The target is 8-oxo-dGTP diphosphatase from Rhodobacterales.

Target sequence: MNFRGAKIILFLGDDLLILRRDHTEGIPWPGYLDFPGGAREPGETGMECALRETIEEVGLDLGPEALSWELFYDGLWYFAAHLPASRVDDVVWGGEGEGWMMMSPEEFIAREDAIPHFRSVLRDYMDARDAR

Starting nanobody, numbered sequentially along the chain: EVQLQESGGGLVQAGGSLRLSCAASGSILSSYMTGWYRQAPGKQREVVAVIQPNGIIKYVDSVKGRFTISRDNAKNTVYLQMNSLKPEDTAVYYCNVQDRYSSLDQEWGKGTLVTVSS

Co-folded model of the target and the binder:
Amino acid sequence: MNFRGAKIILFLGDDLLILRRDHTEGIPWPGYLDFPGGAREPGETGMECALRETIEEVGLDLGPEALSWELFYDGLWYFAAHLPASRVDDVVWGGEGEGWMMMSPEEFIAREDAIPHFRSVLRDYMDARDAR
Amino acid sequence: EVQLQESGGGLVQAGGSLRLSCAASGSILSSYMTGWYRQAPGKQREVVAVIQPNGIIKYVDSVKGRFTISRDNAKNTVYLQMNSLKPEDTAVYYCNVQDRYSSLDQEWGKGTLVTVSS
Repeated sequence: MNFRGAKIILFLGDDLLILRRDHTEGIPWPGYLDFPGGAREPGETGMECALRETIEEVGLDLGPEALSWELFYDGLWYFAAHLPASRVDDVVWGGEGEGWMMMSPEEFIAREDAIPHFRSVLRDYMDARDAR
Repeated sequence: EVQLQESGGGLVQAGGSLRLSCAASGSILSSYMTGWYRQAPGKQREVVAVIQPNGIIKYVDSVKGRFTISRDNAKNTVYLQMNSLKPEDTAVYYCNVQDRYSSLDQEWGKGTLVTVSS
């Protein structure tokens, strides 16, 4: 399947691991809150892209078995993973952008400086989980 | 508020060694993650090696076995011993301290250039 990139809704406990994008002029969504993930490399699946970017950006080596949900929309694959809160101790920031933080899903959805379509994807994911 | 100053960079031939030092102006607290990042021309900044607050050390795969990070808390200094250097290691190397639970609270050194010639 042809796609542009992949993102992961990554829970460590009840909170999300969130990145802040670079404020560099000319990039998309400068300074916005973002999910881990990024652009496809040649030959990758969406899952391989999400897993690679998670290692690169925050140092977490997830297996494909950790990904519990998927959505393809507008050229992006979205995945979700739920890990114990103690996995925060394993995080190593990769150095891209302006850093990482933990944030509740409710706060991310409410933030005006979070990428708008990611707020929508997260809300849809949370609504689907609650309906189960 | 910690100020960080790197030293020890320079020009070295492939296969050679350098030792980088990062002096902190305040105490390096055991609750902070400390380490080295690098940025090659035209590339994004990347982690090289870190010491976590609990003392666990992590390296990016490309430097494992060649680079060693260490910390001397009495001197408020972090070191990076770089052996078996390759041209691909050419970059500006930055010292960094960051909060363990959010890297948004962080401080950078000014950087020291390492050039590895073939």

Every structure and binding effect described here is predicted by computation rather than measured.

Problem: The starting nanobody is the first working design. What does Lys58→Trp in its CDR2 do?

Solution: The variant is predicted to bind about as well, and is not kept. Tryptophan preserves lysine's packing against target Val92 but loses the hydrogen bond to the target Asp90 backbone. Elsewhere, new hydrogen bonds from binder Gln52 and Gln98 may offset lost packing.

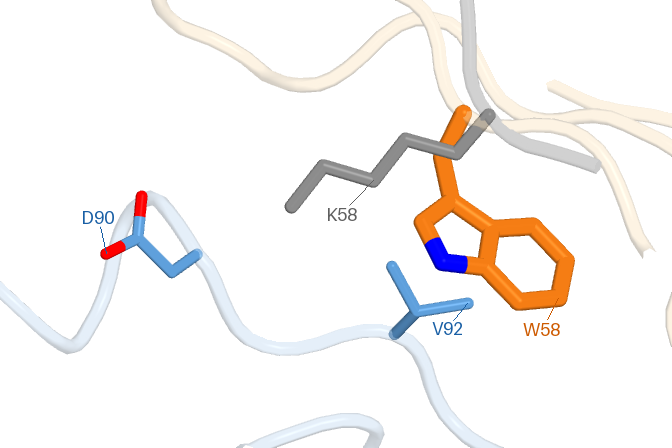
Lys58→Trp beside target Asp90 and Val92, with the old side chain gray, the new one orange and target residues blue. Here and below, any dashes link polar atoms that lie close in one sampled model; a bond that most other predictions lack is treated as absent in the text.

Problem: How does the binder respond to Ile56→Thr, also in CDR2?

Solution: Predicted binding is essentially unchanged, and the working design stands. Neither residue makes steady contact with the target, which probably explains why a more polar side chain matters so little.

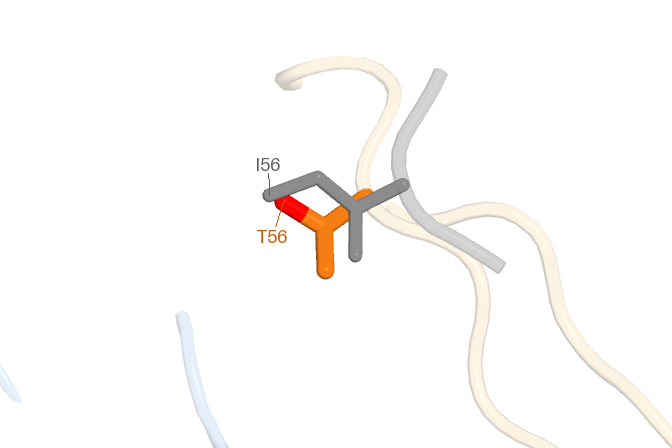
Ile56→Thr, with no target residue close enough to draw.

Problem: What follows from Gln52→Trp + Gln98→Ile + Tyr101→Leu, spanning CDR2 and CDR3?

Solution: This variant is far less likely to bind, by the model, and is dropped. Binder Tyr101 had rested against target Val88, while the glutamines only grazed the target. The variant cannot be placed reliably, so its contacts are unknown and no single replacement can be blamed.

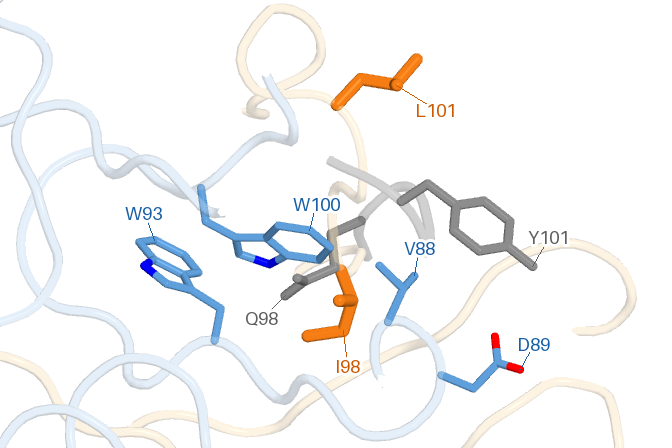
Tyr101→Leu and Gln98→Ile overlaid on the earlier pose, near target Val88, Asp89, Trp93 and Trp100.

Problem: How does Gln52→Ile + Tyr101→Leu + Ser102→Ile fare in the same two loops?

Solution: It is expected to be a much weaker binder and is discarded. Binder Ser102 had hydrogen-bonded to the backbone of target Trp100, which an isoleucine side chain cannot do. Like the previous variant, this one replaces polar groups with hydrocarbon and has no dependable pose, leaving the cause uncertain.

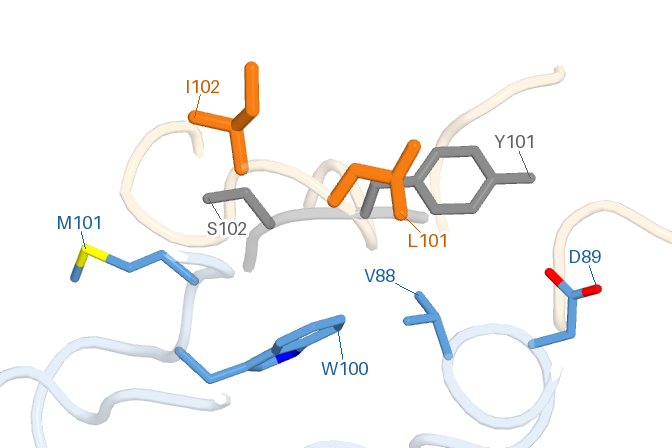
Tyr101→Leu and Ser102→Ile near target Val88, Asp89, Trp100 and Met101.

Problem: What is the effect of Leu104→Phe in CDR3?

Solution: The replacement is predicted to diminish binding, so leucine stays. Leucine lies against target Arg20, Gly99 and Met101, whereas phenylalanine loses Gly99. Binder Ser102 also loses its hydrogen bond, and binder Ser103 its packing on target Trp93, suggesting that the larger ring disturbs the loop.

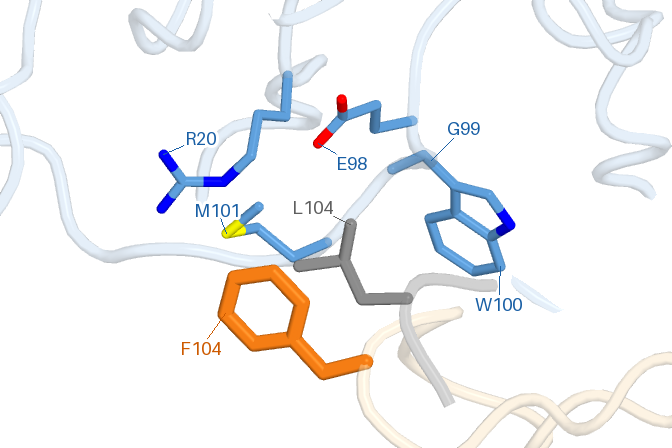
Leu104→Phe among target Arg20, Glu98, Gly99, Trp100 and Met101.

Problem: What happens with Ile56→Thr + Lys58→Trp in CDR2, together with Tyr101→Arg + Ser102→Asn in CDR3?

Solution: The variant is predicted to bind better and becomes the working design, with all four replacements. The contacts do not explain the gain. Binder Thr56 stays clear of the target, and Trp58 covers target Val92 without lysine's hydrogen bond. In CDR3, packing on target Val88 and a bond to the target Trp100 backbone give way to glancing contacts. The CDR2 replacements were each neutral alone, so the benefit may come from the CDR3 pair or the combination.

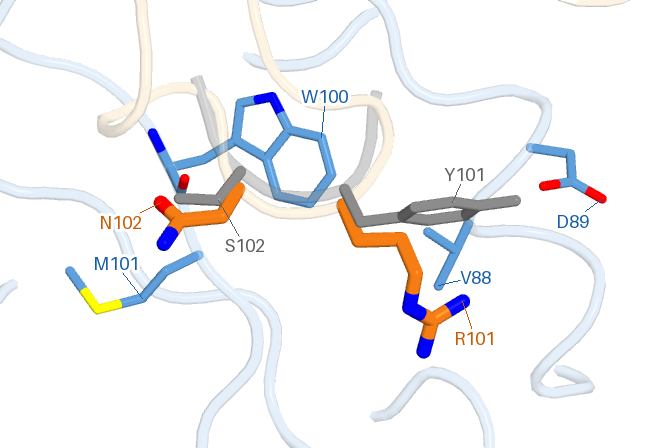
Tyr101→Arg and Ser102→Asn near target Val88, Asp89, Trp100 and Met101.

Problem: Does removing a CDR3 charge with Asp105→Asn matter?

Solution: The variant is about as likely to bind, by the model, and is not adopted. Neither side chain holds a steady target contact. Binder Arg101 gains a salt bridge to target Asp89, without any evident benefit.

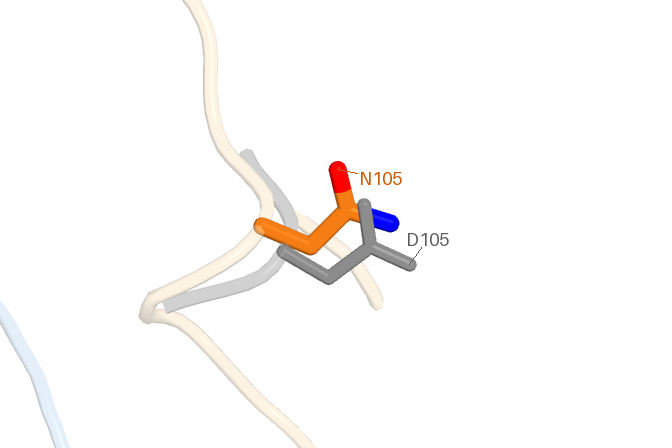
Asp105→Asn, with no target residue within drawing range.

Problem: What comes of Gln52→Ile in CDR2 combined with Ser103→Gln + Leu104→Ser in CDR3?

Solution: Together they are predicted to diminish binding sharply, and none is retained. Binder residue 52 trades a hydrogen bond to the target Asp89 backbone for packing on target Val92. Binder Ser103 had hydrogen-bonded to target Trp100, including backbone to backbone, and Leu104 had covered target Arg20, Glu98, Gly99 and Met101. Their successors only brush the target. Losing this grip on the target's strand is a plausible cause, though the replacements are not separated.

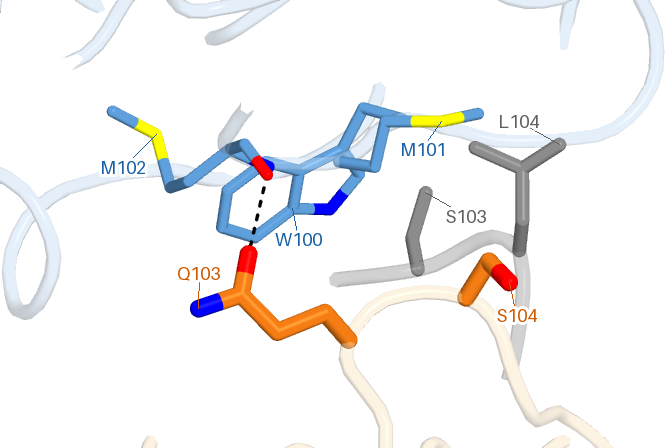
Ser103→Gln and Leu104→Ser near target Trp100, Met101 and Met102, with the old binder overlaid on the new pose.

Problem: What does Leu104→Phe do in the present CDR3, which carries Arg101 and Asn102?

Solution: The variant is again predicted to bind worse, and is set aside. Phenylalanine now reaches the same target residues as leucine, but binder Gln106 loses its hydrogen bond to the target Glu98 backbone. In both backgrounds the ring costs a neighbor a hydrogen bond, which suggests it is too bulky here.

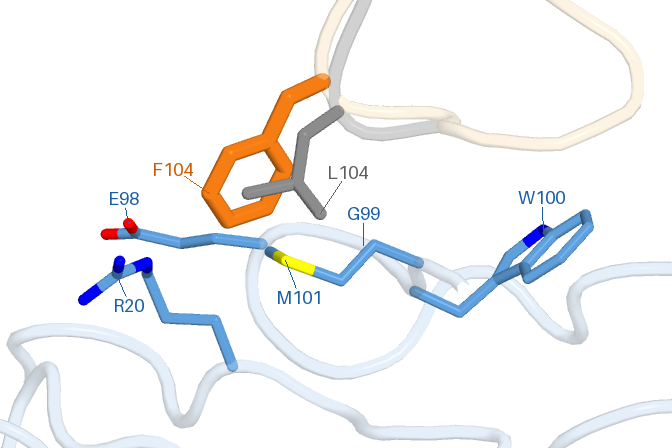
Leu104→Phe beside target Arg20, Glu98, Gly99, Trp100 and Met101.

Problem: How does Arg101→Tyr, restoring the original CDR3 residue, compare?

Solution: It is expected to be a comparable binder, and arginine remains. Tyrosine packs against target Val88 and hydrogen-bonds to target Asp89, where arginine made only light contacts. Either long, polar-tipped side chain seems acceptable, so arginine alone is unlikely to explain the earlier gain.

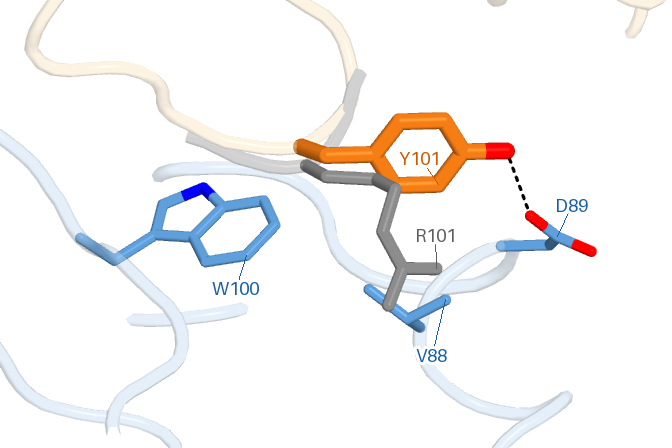
Arg101→Tyr near target Val88, Asp89 and Trp100.

Problem: What does Pro53→Val in CDR2 change?

Solution: The replacement is predicted to boost binding and joins the working design. Neither residue touches the target steadily, but neighboring binder Gln52 gains a hydrogen bond to the target Val91 backbone. Removing proline's ring may let the loop position that glutamine better, although the same bond appeared with Lys58→Trp without a net gain.

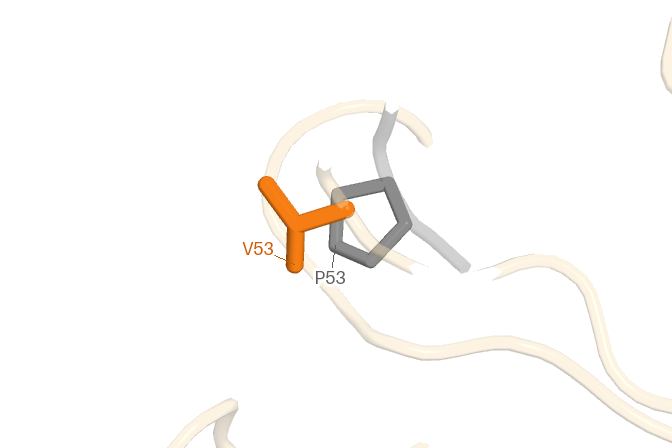
Pro53→Val, with no target residue near enough to show.

Problem: What results from Val50→Ile in CDR2 with Asn102→Asp + Leu104→Phe + Gln106→Phe in CDR3?

Solution: The variant is predicted to bind far worse and is abandoned. No trustworthy pose emerges. Binder Val50 and Asn102 had made only light contacts, but Gln106 lay against target Trp93 and hydrogen-bonded to the target Glu98 backbone, a bond phenylalanine's ring cannot make. Leu104→Phe, unfavorable alone, probably contributes too.

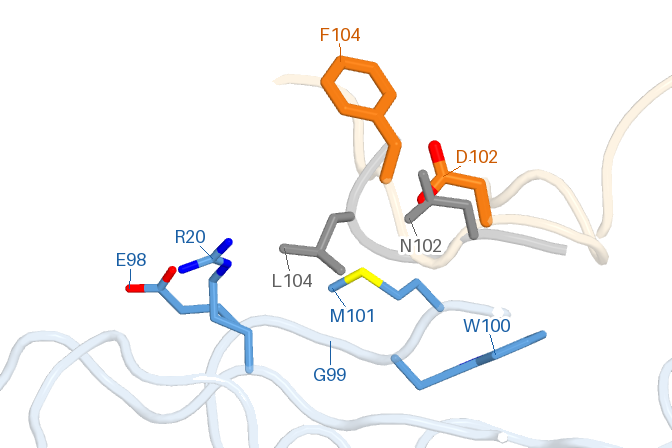
Leu104→Phe and Asn102→Asp overlaid on the earlier pose, near target Arg20, Glu98, Gly99, Trp100 and Met101.

Problem: What is the outcome of Arg100→Phe in CDR3?

Solution: This single replacement makes the nanobody much less likely to bind, by the model, so arginine is retained. Its salt bridge to target Asp89 disappears, and phenylalanine merely skims the surface. Binder Arg101 loses its backbone pairing with target Met102, and binder Leu104 its contact with target Trp100. A new bond from binder Arg45 to the target Gly97 backbone does not compensate. The charge pair probably helps anchor the loop.

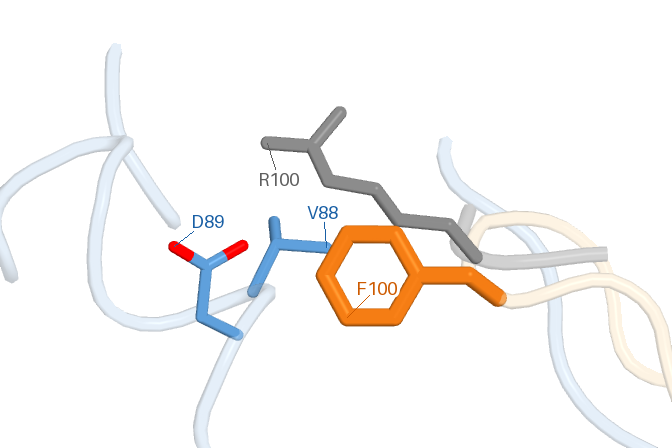
Arg100→Phe beside target Val88 and Asp89.

Problem: How does the binder fare with Asn54→Ser in CDR2 and Ser103→Ile + Leu104→Phe in CDR3?

Solution: A much weaker binder is expected, and the working design is unchanged. Binder Asn54 had only brushed target Asp89, whereas Ser103 and Leu104 sat closely against the strand around target Trp100. Enlarging both and removing serine's hydroxyl may spoil that fit, but the model finds no convincing placement to confirm it.

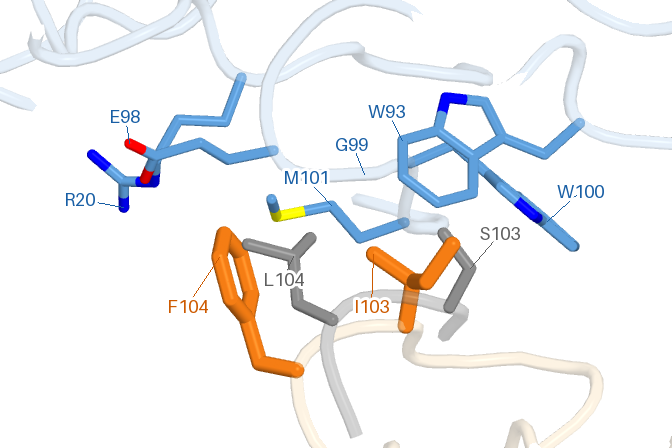
Leu104→Phe and Ser103→Ile near target Arg20, Trp93, Glu98, Gly99, Trp100 and Met101.

Problem: What do Leu29→Ile + Ser31→Ala + Met33→Val do in CDR1?

Solution: The variant is more likely to bind, by the model, and all three replacements enter the working design. Binder Met33 had grazed target Val91, and none of the new residues makes steady target contact. Binder Val50, however, now settles against target Val92. The benefit is probably indirect and cannot be assigned to one replacement.

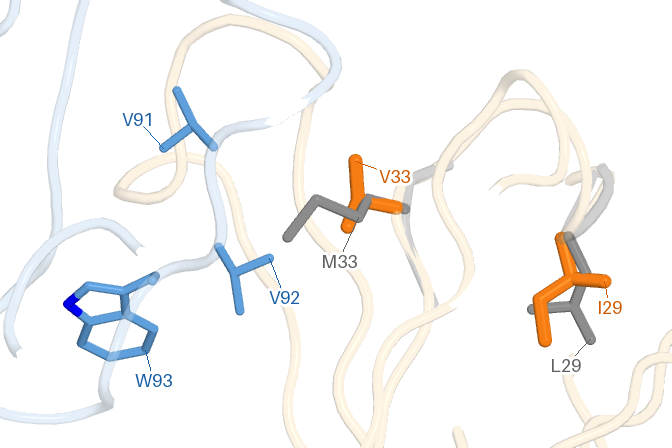
Met33→Val and Leu29→Ile, with target Val91, Val92 and Trp93.

Problem: What is the effect of shortening side chains in CDR2 and CDR3 with Gln52→Asn + Asn102→Ser + Ser103→Gly?

Solution: The set is predicted to diminish binding and is not carried forward. Binder Asn52 still bonds to the target Asp89 backbone but no longer reaches target Val91, while position 102 remains in light contact. Binder Gly103 keeps the backbone pairing with target Trp100 but loses serine's additional hydrogen bond and its packing on target Trp93 and Trp100. New bonds from binder Gln98 and Leu104 to target Trp100 apparently fail to make up the difference.

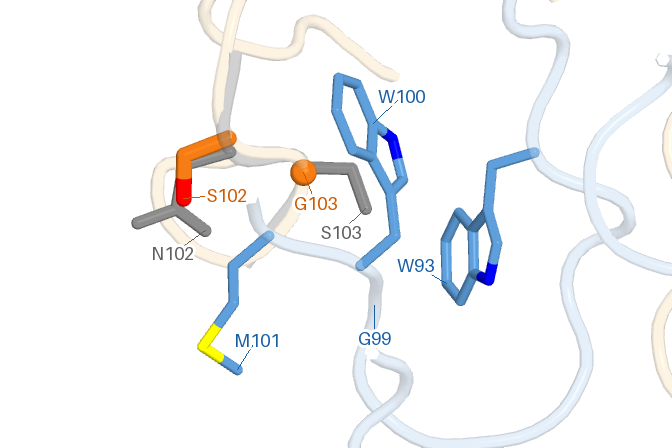
Ser103→Gly and Asn102→Ser near target Trp93, Gly99, Trp100 and Met101.

Problem: What follows from Val50→Ala + Gln52→Arg in CDR2 and Arg100→Gly + Ser103→Tyr in CDR3?

Solution: The variant is predicted to bind much worse and is left behind. Binder Ala50 still meets target Val92, and Arg52 shifts to target Asp90, but Gly100 cannot form the salt bridge to target Asp89. Binder Tyr103 leaves target Trp100 for target Arg20 and Met101, while binder Leu104 loses some packing and binder Arg101 its salt bridge to target Asp15. CDR3 appears to slip out of register, perhaps through several replacements at once.

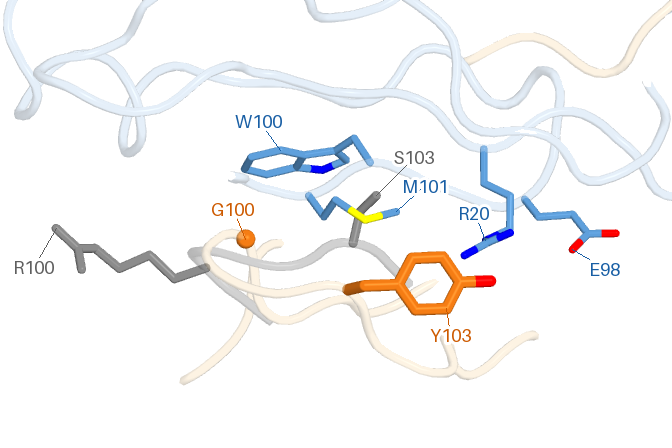
Ser103→Tyr and Arg100→Gly near target Arg20, Glu98, Trp100 and Met101, with the old binder overlaid on the new pose.

Problem: How does Gln52→Asp + Arg100→Ala + Asn102→Thr + Leu104→Ile perform across CDR2 and CDR3?

Solution: It is expected to be a far weaker binder and is not taken up. Alanine removes the positive partner of target Asp89, and aspartate puts a negative charge where binder Gln52 bonded to that residue's backbone. Threonine and isoleucine add branching next to the backbone along the target's strand. These are possible causes only, since the pose is unresolved.

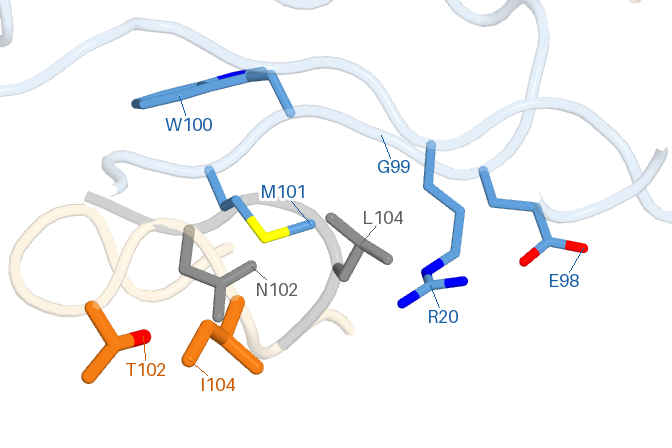
Leu104→Ile and Asn102→Thr overlaid on the earlier pose, near target Arg20, Glu98, Gly99, Trp100 and Met101.

The best design overall carries Leu29→Ile + Ser31→Ala + Met33→Val + Pro53→Val + Ile56→Thr + Lys58→Trp + Tyr101→Arg + Ser102→Asn. It is predicted to bind far better than the starting nanobody, with a confidently modelled interface.

Final sequence: EVQLQESGGGLVQAGGSLRLSCAASGSIISAYVTGWYRQAPGKQREVVAVIQVNGTIWYVDSVKGRFTISRDNAKNTVYLQMNSLKPEDTAVYYCNVQDRRNSLDQEWGKGTLVTVSS

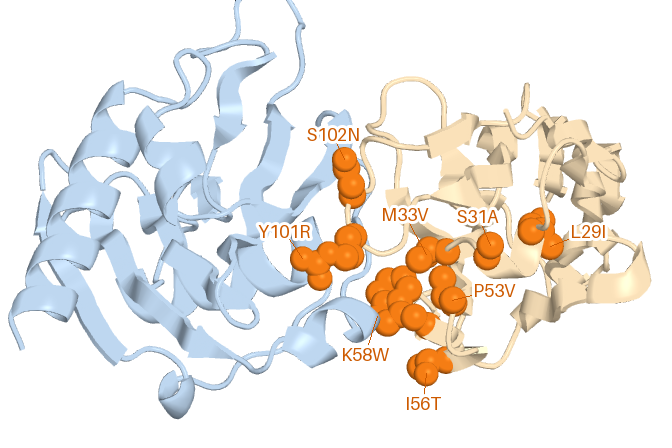
The final complex, with the target pale blue, the binder pale orange and side chains that differ from the start as orange spheres.

The predictions favor a binder that follows the target's exposed backbone from Asp89 to Met102. Binder framework residues Tyr37, Gln44, Arg45, Val47 and Trp108, none of them varied, hold the target loop from Val92 to Glu96. Binder Val50 and Trp58 add hydrophobic cover for target Val92, and binder Gln52 has the length and polarity to bond to the backbone of target Asp89 and Val91.

In CDR3, the predictions favor a positive arginine at 100 facing target Asp89, a small hydroxyl-bearing serine at 103 against target Trp100, and leucine at 104 between target Arg20 and Met101. Binder Gln106 both packs on target Trp93 and bonds to the target Glu98 backbone. Binder position 101 tolerates tyrosine or arginine, the latter reaching target Asp15 and Met102 in the final model. Predicted gains can also come from outside the contact surface, at binder position 53 and in CDR1. The changes to avoid are phenylalanine at binder position 104, loss of the charge at 100, and combinations that replace the polar side chains at 52 and 103 or load CDR3 with hydrophobic groups.